Side-chain swaps in a nanobody against a bacterial core-binding domain

The target is a bacterial core-binding (CB) domain-containing protein: MKRFESFLAPLMEEFLTYRESQGYVLKNYKAKLQRFDDYLVENGKDSGLLDSAFFLEMRTNLKMEPVSVNITLSAVRNFFQFLVRRGYYQSNPFEMFHQ

The starting nanobody, numbered sequentially along its chain: QVQLQESGGGLVQPGGSLRLSCAASGTNARLYNTGWYRQAPGKERELVASISRRGGTVYAESVEGRFTISRDNVKNTLYLQMNSLKPEDTAMYYCRDFDRDSWGQGTQVTVSS

The two are predicted to dock like this:
């Protein structure tokens, strides 16, 4: 069974637990966060501030259809909104992606 | 199955320090994605600090720079070093194994002003 392994892994688990408590179906969200977690590990990110440049680069490096990339980034954006609301992150690095 | 046992809580004055321990035991006592939560009376349980399978850490803003999470893979024990304690740190502290969704019983930390 594949597990989250990046430095954000415990927070991804907490986020999914929160979404389940709100009645959301986890399967697709878990898969999108898994893509993000894999990307973090593959690119050697094990701590620190993820900035807008990192996410712009990730958008370019994800090898999937544009709609699928946008869905993945949307899931990641929601995850960081959760982290900021809970005080686990100072700012949402997705602020430059106005939608 | 894993059983988690917290210890090291107590009463301390503002500015003081405590070190919490969370010892894992059972058939598979290895700790990976783990963390510390706290719950003050009348409040929701909140994540204080986490350490991932690969050793990466995250801290709540309220404890950043004052608390340090660490894990001893030989002893299967999770630690929380708490320095510069404030009255608002008063809470029951719980350790959690995220992979098995397991919790300890909690240890009380009280910082009196």
């Amino acid at each position: 069974m594949k597990r989250f392994e990046s430095f954000l892994a415990p927070l991804m688990e907490e986020f999914l637990t929160y979404r389940e408590s709100q009645g959301y179906v986890l399967k697709n969200y878990k898969a999108k966060l898994q893509r993000f977690d894999d990307y973090l590990v593959e690119n050697g990110k094990d701590s620190g501030l993820l900035d807008s440049a990192f996410f712009l680069e990730m958008r370019t490096n994800l090898k999937m259809e544009p709609v699928s990339v946008n869905i993945t980034l949307s899931a990641v954006r929601n995850f960081f909104q959760f982290l900021v609301r809970r005080g686990y992150y100072q700012s949402n690095p997705f602020e430059m992606f106005h939608q | 199955q894993v059983q988690l046992q917290e210890s090291g809580g107590g009463l301390v004055q503002p500015g003081g320090s405590l070190r919490l321990s969370c010892a894992a035991s059972g058939t598979n006592a290895r700790l990976y994605n783990t963390g510390w939560y706290r719950q003050a009376p009348g409040k929701e349980r909140e994540l204080v600090a986490s350490i991932s399978r690969r050793g990466g850490t995250v801290y709540a803003e309220s404890v950043e720079g004052r608390f340090t999470i660490s894990r001893d893979n030989v002893k299967n024990t999770l630690y929380l070093q708490m320095n510069s304690l404030k009255p608002e740190d008063t809470a029951m502290y719980y350790c959690r194994d995220f992979d098995r969704d397991s919790w300890g019983q909690g240890t009380q930390v009280t910082v009196s002003s």

All structures and binding outcomes here are computed, not measured.

1. How does R54L+G56R, in CDR2, compare with the starting design? Prediction: It is a poorer predicted binder and has no reliable placement on the target. Binder R54 originally forms a salt bridge with target E5 and rests against target V41, while G56 only grazes target F7 and D46. Leucine cannot make that bridge, and arginine may crowd the space beside glycine. The start remains the running best.

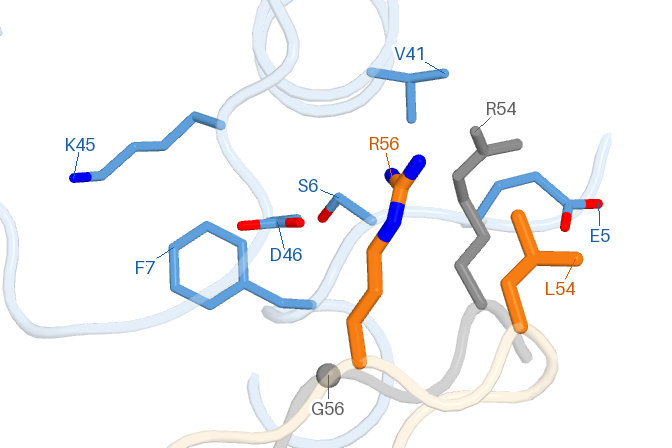
R54L+G56R near target E5, F7, V41 and D46, with old side chains gray, new ones orange and target residues blue. The close-ups each come from a single predicted structure, whose polar contacts are dashed; a bond that most other predictions lack is treated as absent in the text.

2. What does V58F+D99T, in CDR2 and CDR3, do to the running best? Prediction: It brings a large predicted gain. Binder V58 touches target F7 and L11, whereas phenylalanine lies against L11 and Y88, a greasy surface suited to a ring. D99 merely brushes target R3, but threonine hydrogen-bonds to target E13 through both backbone and side chain, plausibly because it no longer repels that acid. Binder N33 also reaches E13, although L47 and A60 give up interactions with Y88. Either swap could drive the gain, and both carry forward.

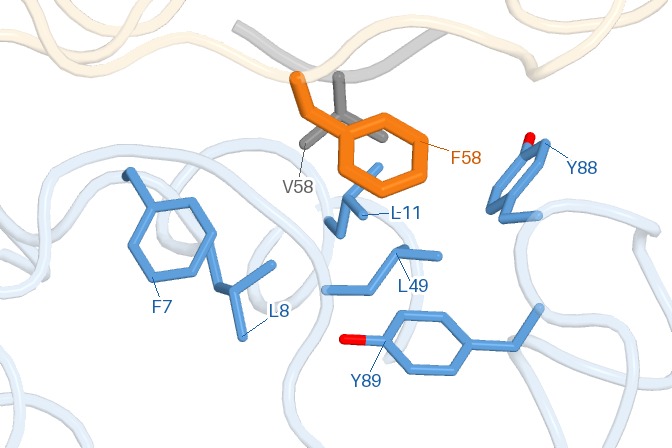
V58F beside target F7, L11, Y88 and Y89.

3. How does S52G+R53Q, in CDR2, fare? Prediction: This candidate is predicted to bind better. Glycine surrenders binder S52's hydrogen bonds to the backbone of target E5 and S6. R53 has a salt bridge with E5 but sits near the like-charged target R3, while neutral glutamine hydrogen-bonds to both. Binder R54 also gains a backbone-to-backbone hydrogen bond with E5. Relief of repulsion and a more flexible loop may both contribute. The pair joins the running best.

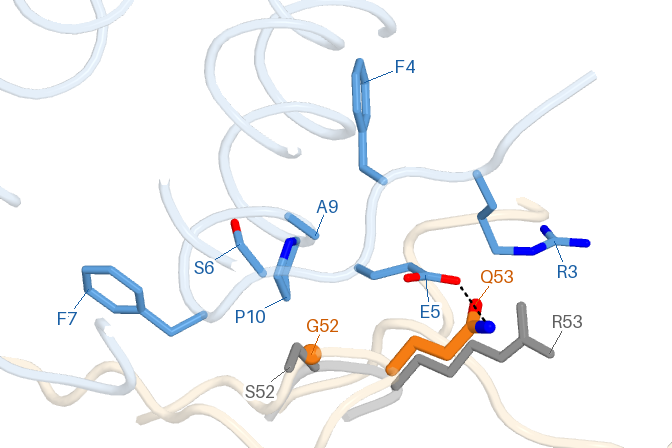
S52G+R53Q near target R3, E5, S6 and P10.

4. What follows from T57H+T99W, in CDR2 and CDR3? Prediction: The candidate comes out far behind in the prediction. Histidine keeps binder T57's backbone hydrogen bond to target D46 and adds contact with target S47. Tryptophan leans against target R3 but loses T99's hydrogen bonds to target E13. That lost polar attachment is the likelier cause, and neither swap is kept.

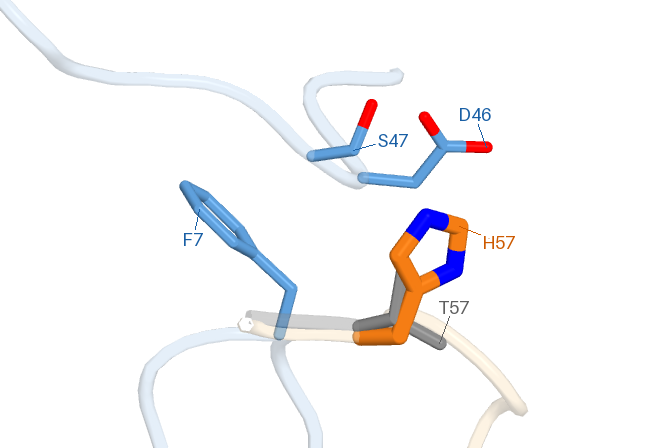
T57H beside target F7, D46 and S47.

5. Is T57D+D101Y, in CDR2 and CDR3, expected to help or hurt? Prediction: It is expected to hurt. Binder position 57 retains its backbone bond to target D46. D101 only skims target T17, and tyrosine finds no lasting contact. These small changes do not explain the loss, though an aspartate near D46 could be electrostatically unfavorable. The running best stands.

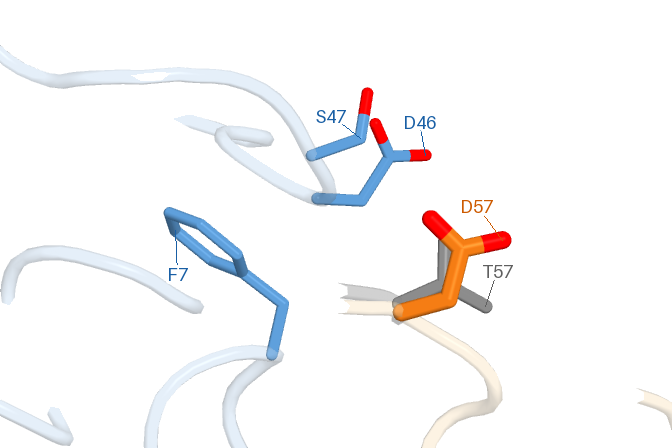
T57D next to target F7, D46 and S47.

6. How does Y32Q+N33K, in CDR1, compare? Prediction: It is a much poorer predicted binder, with no dependable bound arrangement. In the running best, binder Y32 lies against target R3. N33 nestles among target A9, P10 and E13, hydrogen-bonding to E13 and the backbone of target F4. Lysine is probably too long to replace that compact amide, and glutamine lacks tyrosine's flat face. Both swaps are dropped.

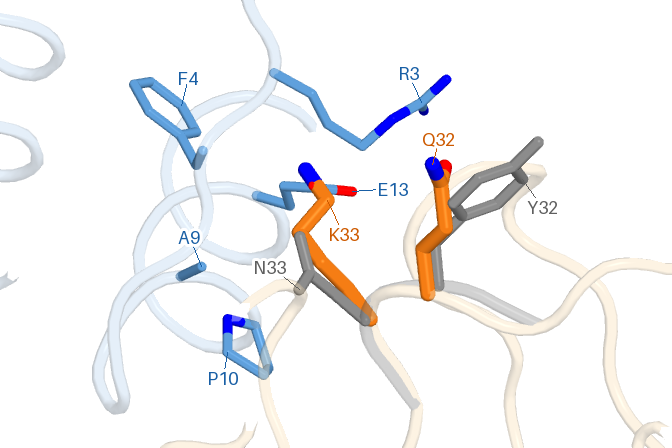
Y32Q+N33K laid onto the earlier design's pose, near target R3, F4, P10 and E13.

7. What is the outcome of T34W+G56V, in CDR1 and CDR2? Prediction: A large predicted loss results, and the model cannot place the nanobody with confidence. Binder T34 lightly touches target P10, as G56 does target F7 and D46. Light contact need not mean spare room: tryptophan adds considerable bulk, and branched valine restricts backbone shapes open to glycine. Either could be responsible, and the running best is unchanged.

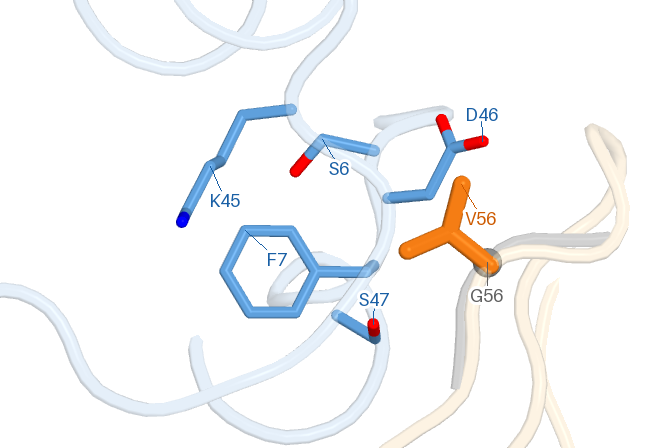
G56V laid onto the earlier design's pose, beside target S6, F7 and D46.

8. Where does Q53R+T99D, in CDR2 and CDR3, land? Prediction: It is predicted to bind far worse. Arginine trades binder Q53's hydrogen bonds to target R3 and E5 for a salt bridge with E5 and a like-charge encounter with R3. Aspartate replaces T99's hydrogen bonds to target E13 with another like-charge pairing. Binder Y32 also loses R3, and N33 loses target A9 and P10. Repulsion at either site is a plausible cause, and the running best keeps Q53 and T99.

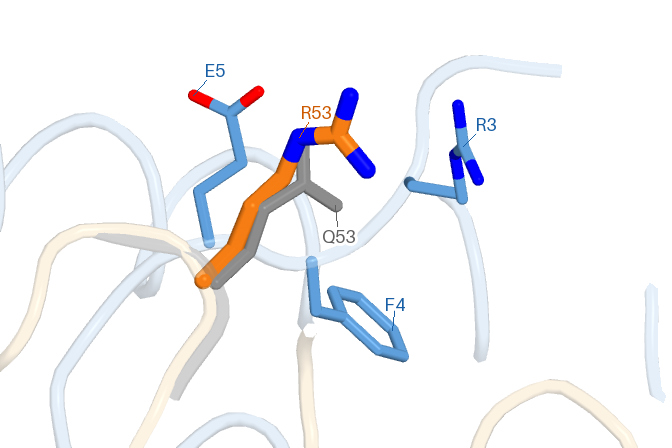
Q53R beside target R3, F4 and E5.

9. What does F98T+D101N, in CDR3, do? Prediction: It comes out ahead in the prediction. Binder F98 rests against target P10, E13 and E14. Threonine keeps P10 and adds a hydrogen bond to E13, and its hydroxyl probably suits this acidic patch better than a ring does. Asparagine at 101 grazes target T17 just as aspartate does, but removes a negative charge. Binder L47 gains contact with target L11, and F58 with target Y89. The swaps share the credit and enter the running best.

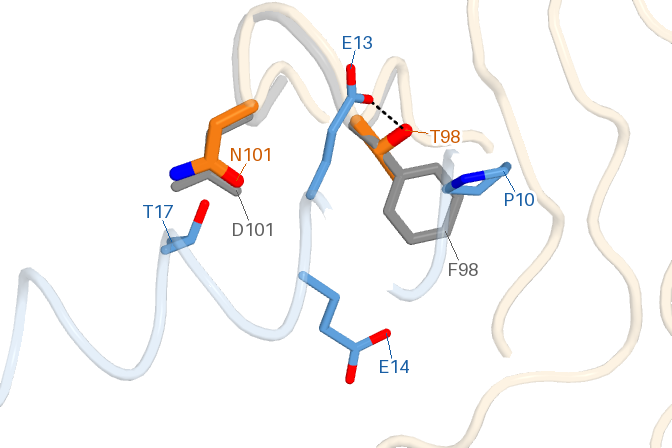
F98T+D101N near target P10, E13, E14 and T17.

10. How does Y32F+G56L, in CDR1 and CDR2, perform? Prediction: The pair is expected to hurt badly. Phenylalanine preserves binder Y32's contact with target R3, and leucine presses against target S6, F7 and D46, where glycine makes little contact. However, binder Q53 and R54 lose hydrogen bonds to target E5, and R54 leaves target V41. The added bulk at 56 may displace the loop, though the missing tyrosine hydroxyl could matter too. Neither swap carries forward.

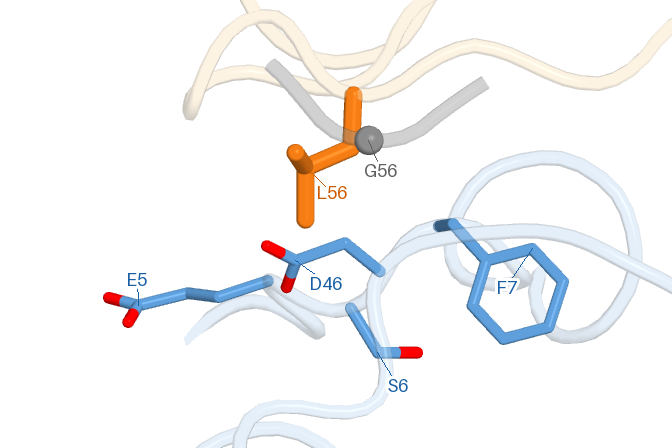
G56L beside target E5, S6, F7 and D46.

11. What happens with R54P+R96H, in CDR2 and CDR3? Prediction: The candidate falls far behind in the prediction and has no trustworthy docking position. Binder R54 holds target E5 through a salt bridge and a backbone hydrogen bond, and also touches target V41. Proline has neither a charge nor a backbone NH, and it constrains the loop. R96 only brushes target E14 and T17, so position 54 is the stronger suspect. The running best retains both arginines.

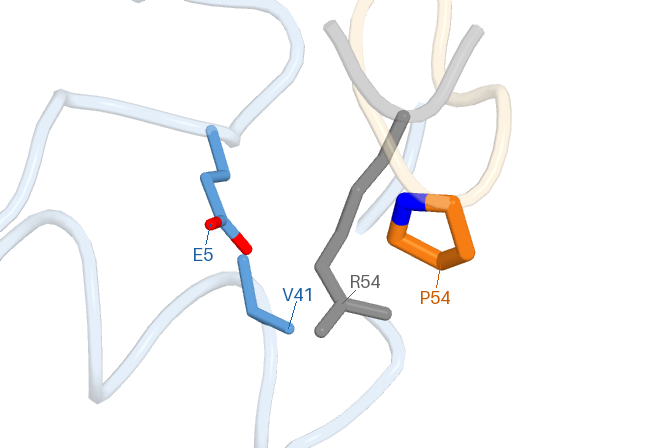
R54P near target E5 and V41.

12. How does F58L+T98A, in CDR2 and CDR3, measure up? Prediction: It is a poorer predicted binder. Binder F58 spans target L11, Y88 and Y89, whereas leucine touches F7 and L11, as valine did, and misses the tyrosines. Alanine keeps target P10 but cannot make T98's hydrogen bond to target E13. A new salt bridge from binder R96 to target E14 apparently does not compensate. Both swaps are set aside.

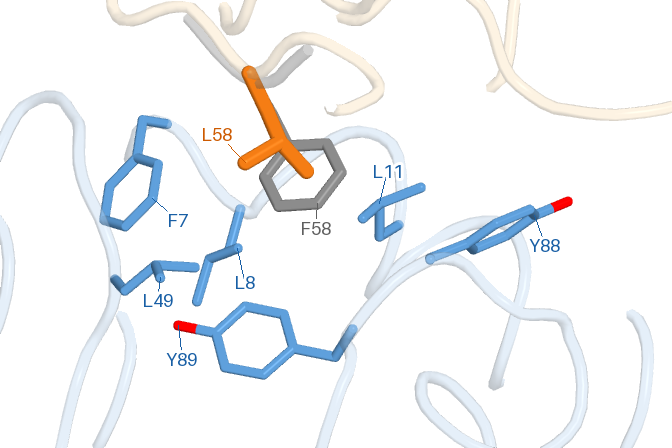
F58L among target F7, L11, Y88 and Y89.

13. What does Y32D+N33S, in CDR1, bring? Prediction: The result is a steep predicted loss. Aspartate makes no stable contact, despite being opposite in charge to target R3, which binder Y32 lies against. Serine only skims target A9 and P10, losing N33's hydrogen bonds to target F4 and E13, probably through insufficient reach. New hydrogen bonds appear elsewhere, but binder Y37 loses its bond to target E14, and the bonding around target E5 is rearranged. The running best stays.

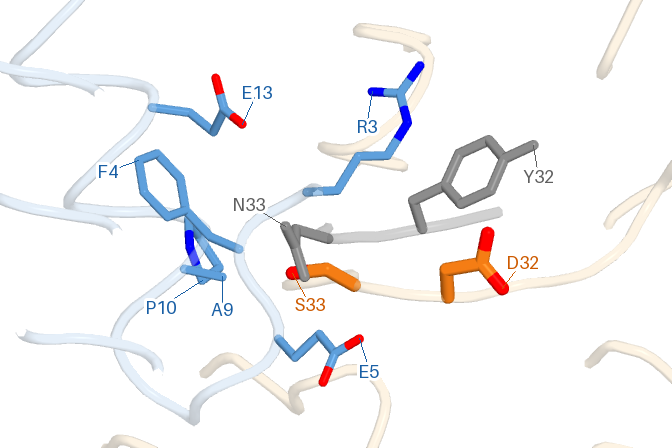
Y32D+N33S near target R3, F4, A9, P10 and E13.

14. Is Q53R+T98F, in CDR2 and CDR3, predicted to bind better or worse? Prediction: It is predicted to bind worse. Arginine exchanges binder Q53's hydrogen bond to target E5 for a salt bridge, but again approaches target R3. Phenylalanine touches target P10 and E14 while forfeiting T98's hydrogen bond to target E13. Binder L47 loses target L11, and F58 loses target Y89. This fits a preference for neutral polar residues at both positions, without separating their effects. Neither swap is adopted.

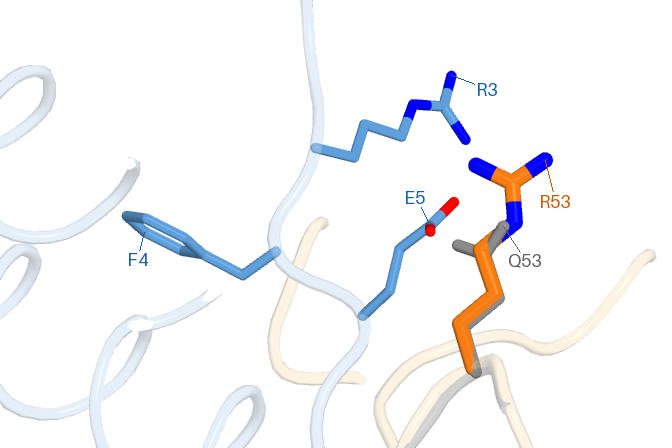
Q53R next to target R3, F4 and E5.

15. How does R54N+F58Y, in CDR2, fare? Prediction: It is predicted to bind much worse. Asparagine keeps binder R54's backbone bond to target E5 but loses the salt bridge and the contact with target V41. Q53's hydrogen bond to E5 also disappears. Unlike F58, which sits snugly against target L11, Y88 and Y89, tyrosine only grazes F7, L11 and Y88, perhaps because its hydroxyl fits poorly there. Both changes could contribute, and the running best holds.

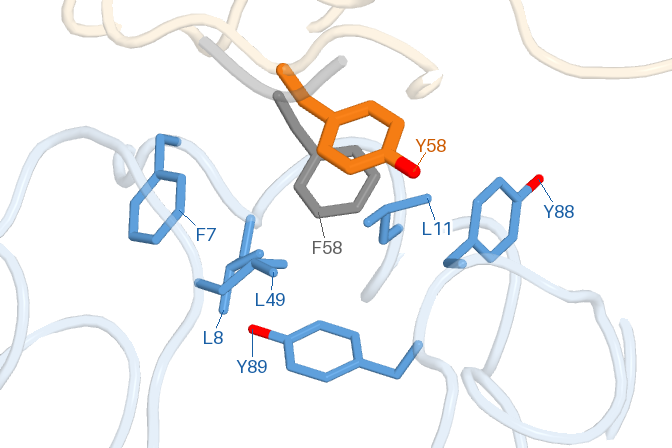
F58Y among target F7, L11, Y88 and Y89.

16. What is the effect of S50M+Q53E, in CDR2? Prediction: The pair gives a predicted loss. Methionine extends binder S50's contact with target P10 to L11, while binder L47 loses L11. Glutamate forms a salt bridge with target R3 but puts a like charge beside target E5, where Q53 makes a hydrogen bond. This mirrors arginine's conflict at 53, suggesting that either charge meets an unfavorable neighbor. Binder R96 gains a salt bridge with target E14, yet the running best remains ahead.

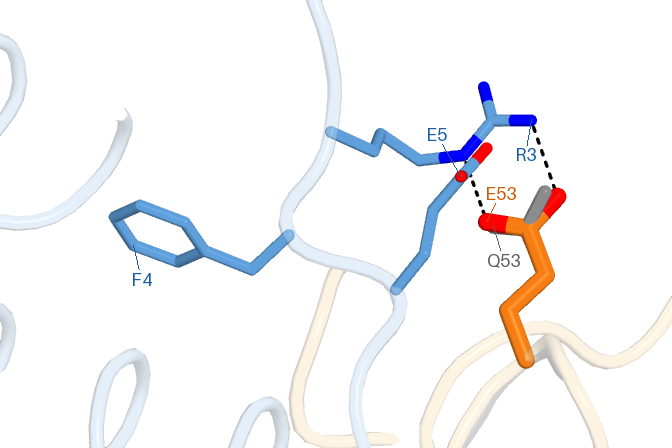
Q53E beside target R3, F4 and E5.

17. How does S50R+T99I, in CDR2 and CDR3, compare? Prediction: It is a far poorer predicted binder, and its position on the target is uncertain. Binder S50 sits against target P10, where a long, charged arginine may not fit. T99 touches target R3 and hydrogen-bonds to target E13; isoleucine keeps the branched shape but lacks the hydroxyl. Either could explain the result, and both are discarded.

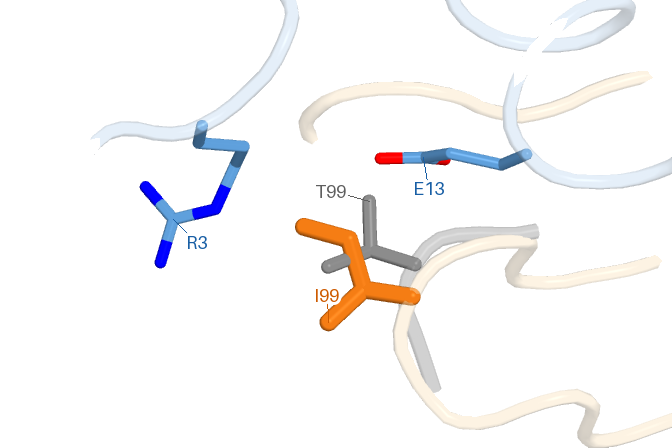
T99I laid onto the earlier design's pose, near target R3 and E13.

The overall best is candidate 9, which carries S52G+R53Q+V58F+F98T+D99T+D101N. It has a confidently modelled interface and is predicted to bind far better than the start. Its sequence is: QVQLQESGGGLVQPGGSLRLSCAASGTNARLYNTGWYRQAPGKERELVASIGQRGGTFYAESVEGRFTISRDNVKNTLYLQMNSLKPEDTAMYYCRDTTRNSWGQGTQVTVSS

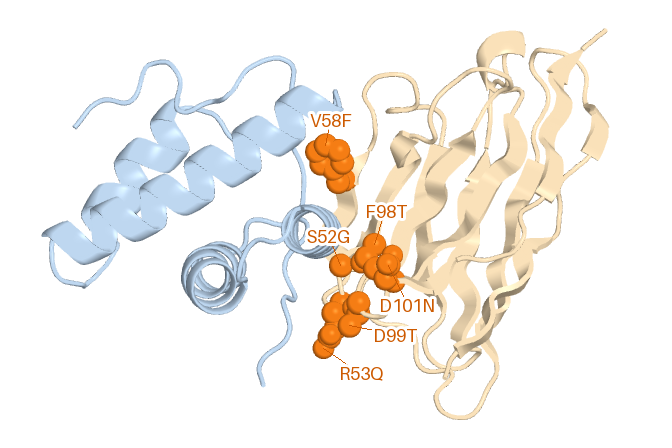
The whole final complex, with the target pale blue, the binder pale orange and side chains that differ from the start as orange spheres.

Because all swaps come in pairs, preferences at single positions are inferences. Around target P10 and E13, the predictions favor compact, neutral hydrogen-bonding side chains: binder N33, T98 and T99. Near target R3 and E5, they favor Y32 against R3, a neutral amide at 53, and arginine at 54 to pair with E5 and reach target V41. The patch of target L11, Y88 and Y89 appears best served by phenylalanine at binder 58, supported by L47. Binder Y37, T57 and E61 add hydrogen bonds to target E14, D46 and Q90, respectively.

The predictions also favor keeping binder 50 small and 56 a glycine. They argue against either charge at 53, against an acidic or hydrophobic residue at 99, and against added bulk or salt bridges that come at the expense of the hydrogen bonds to target E5 and E13.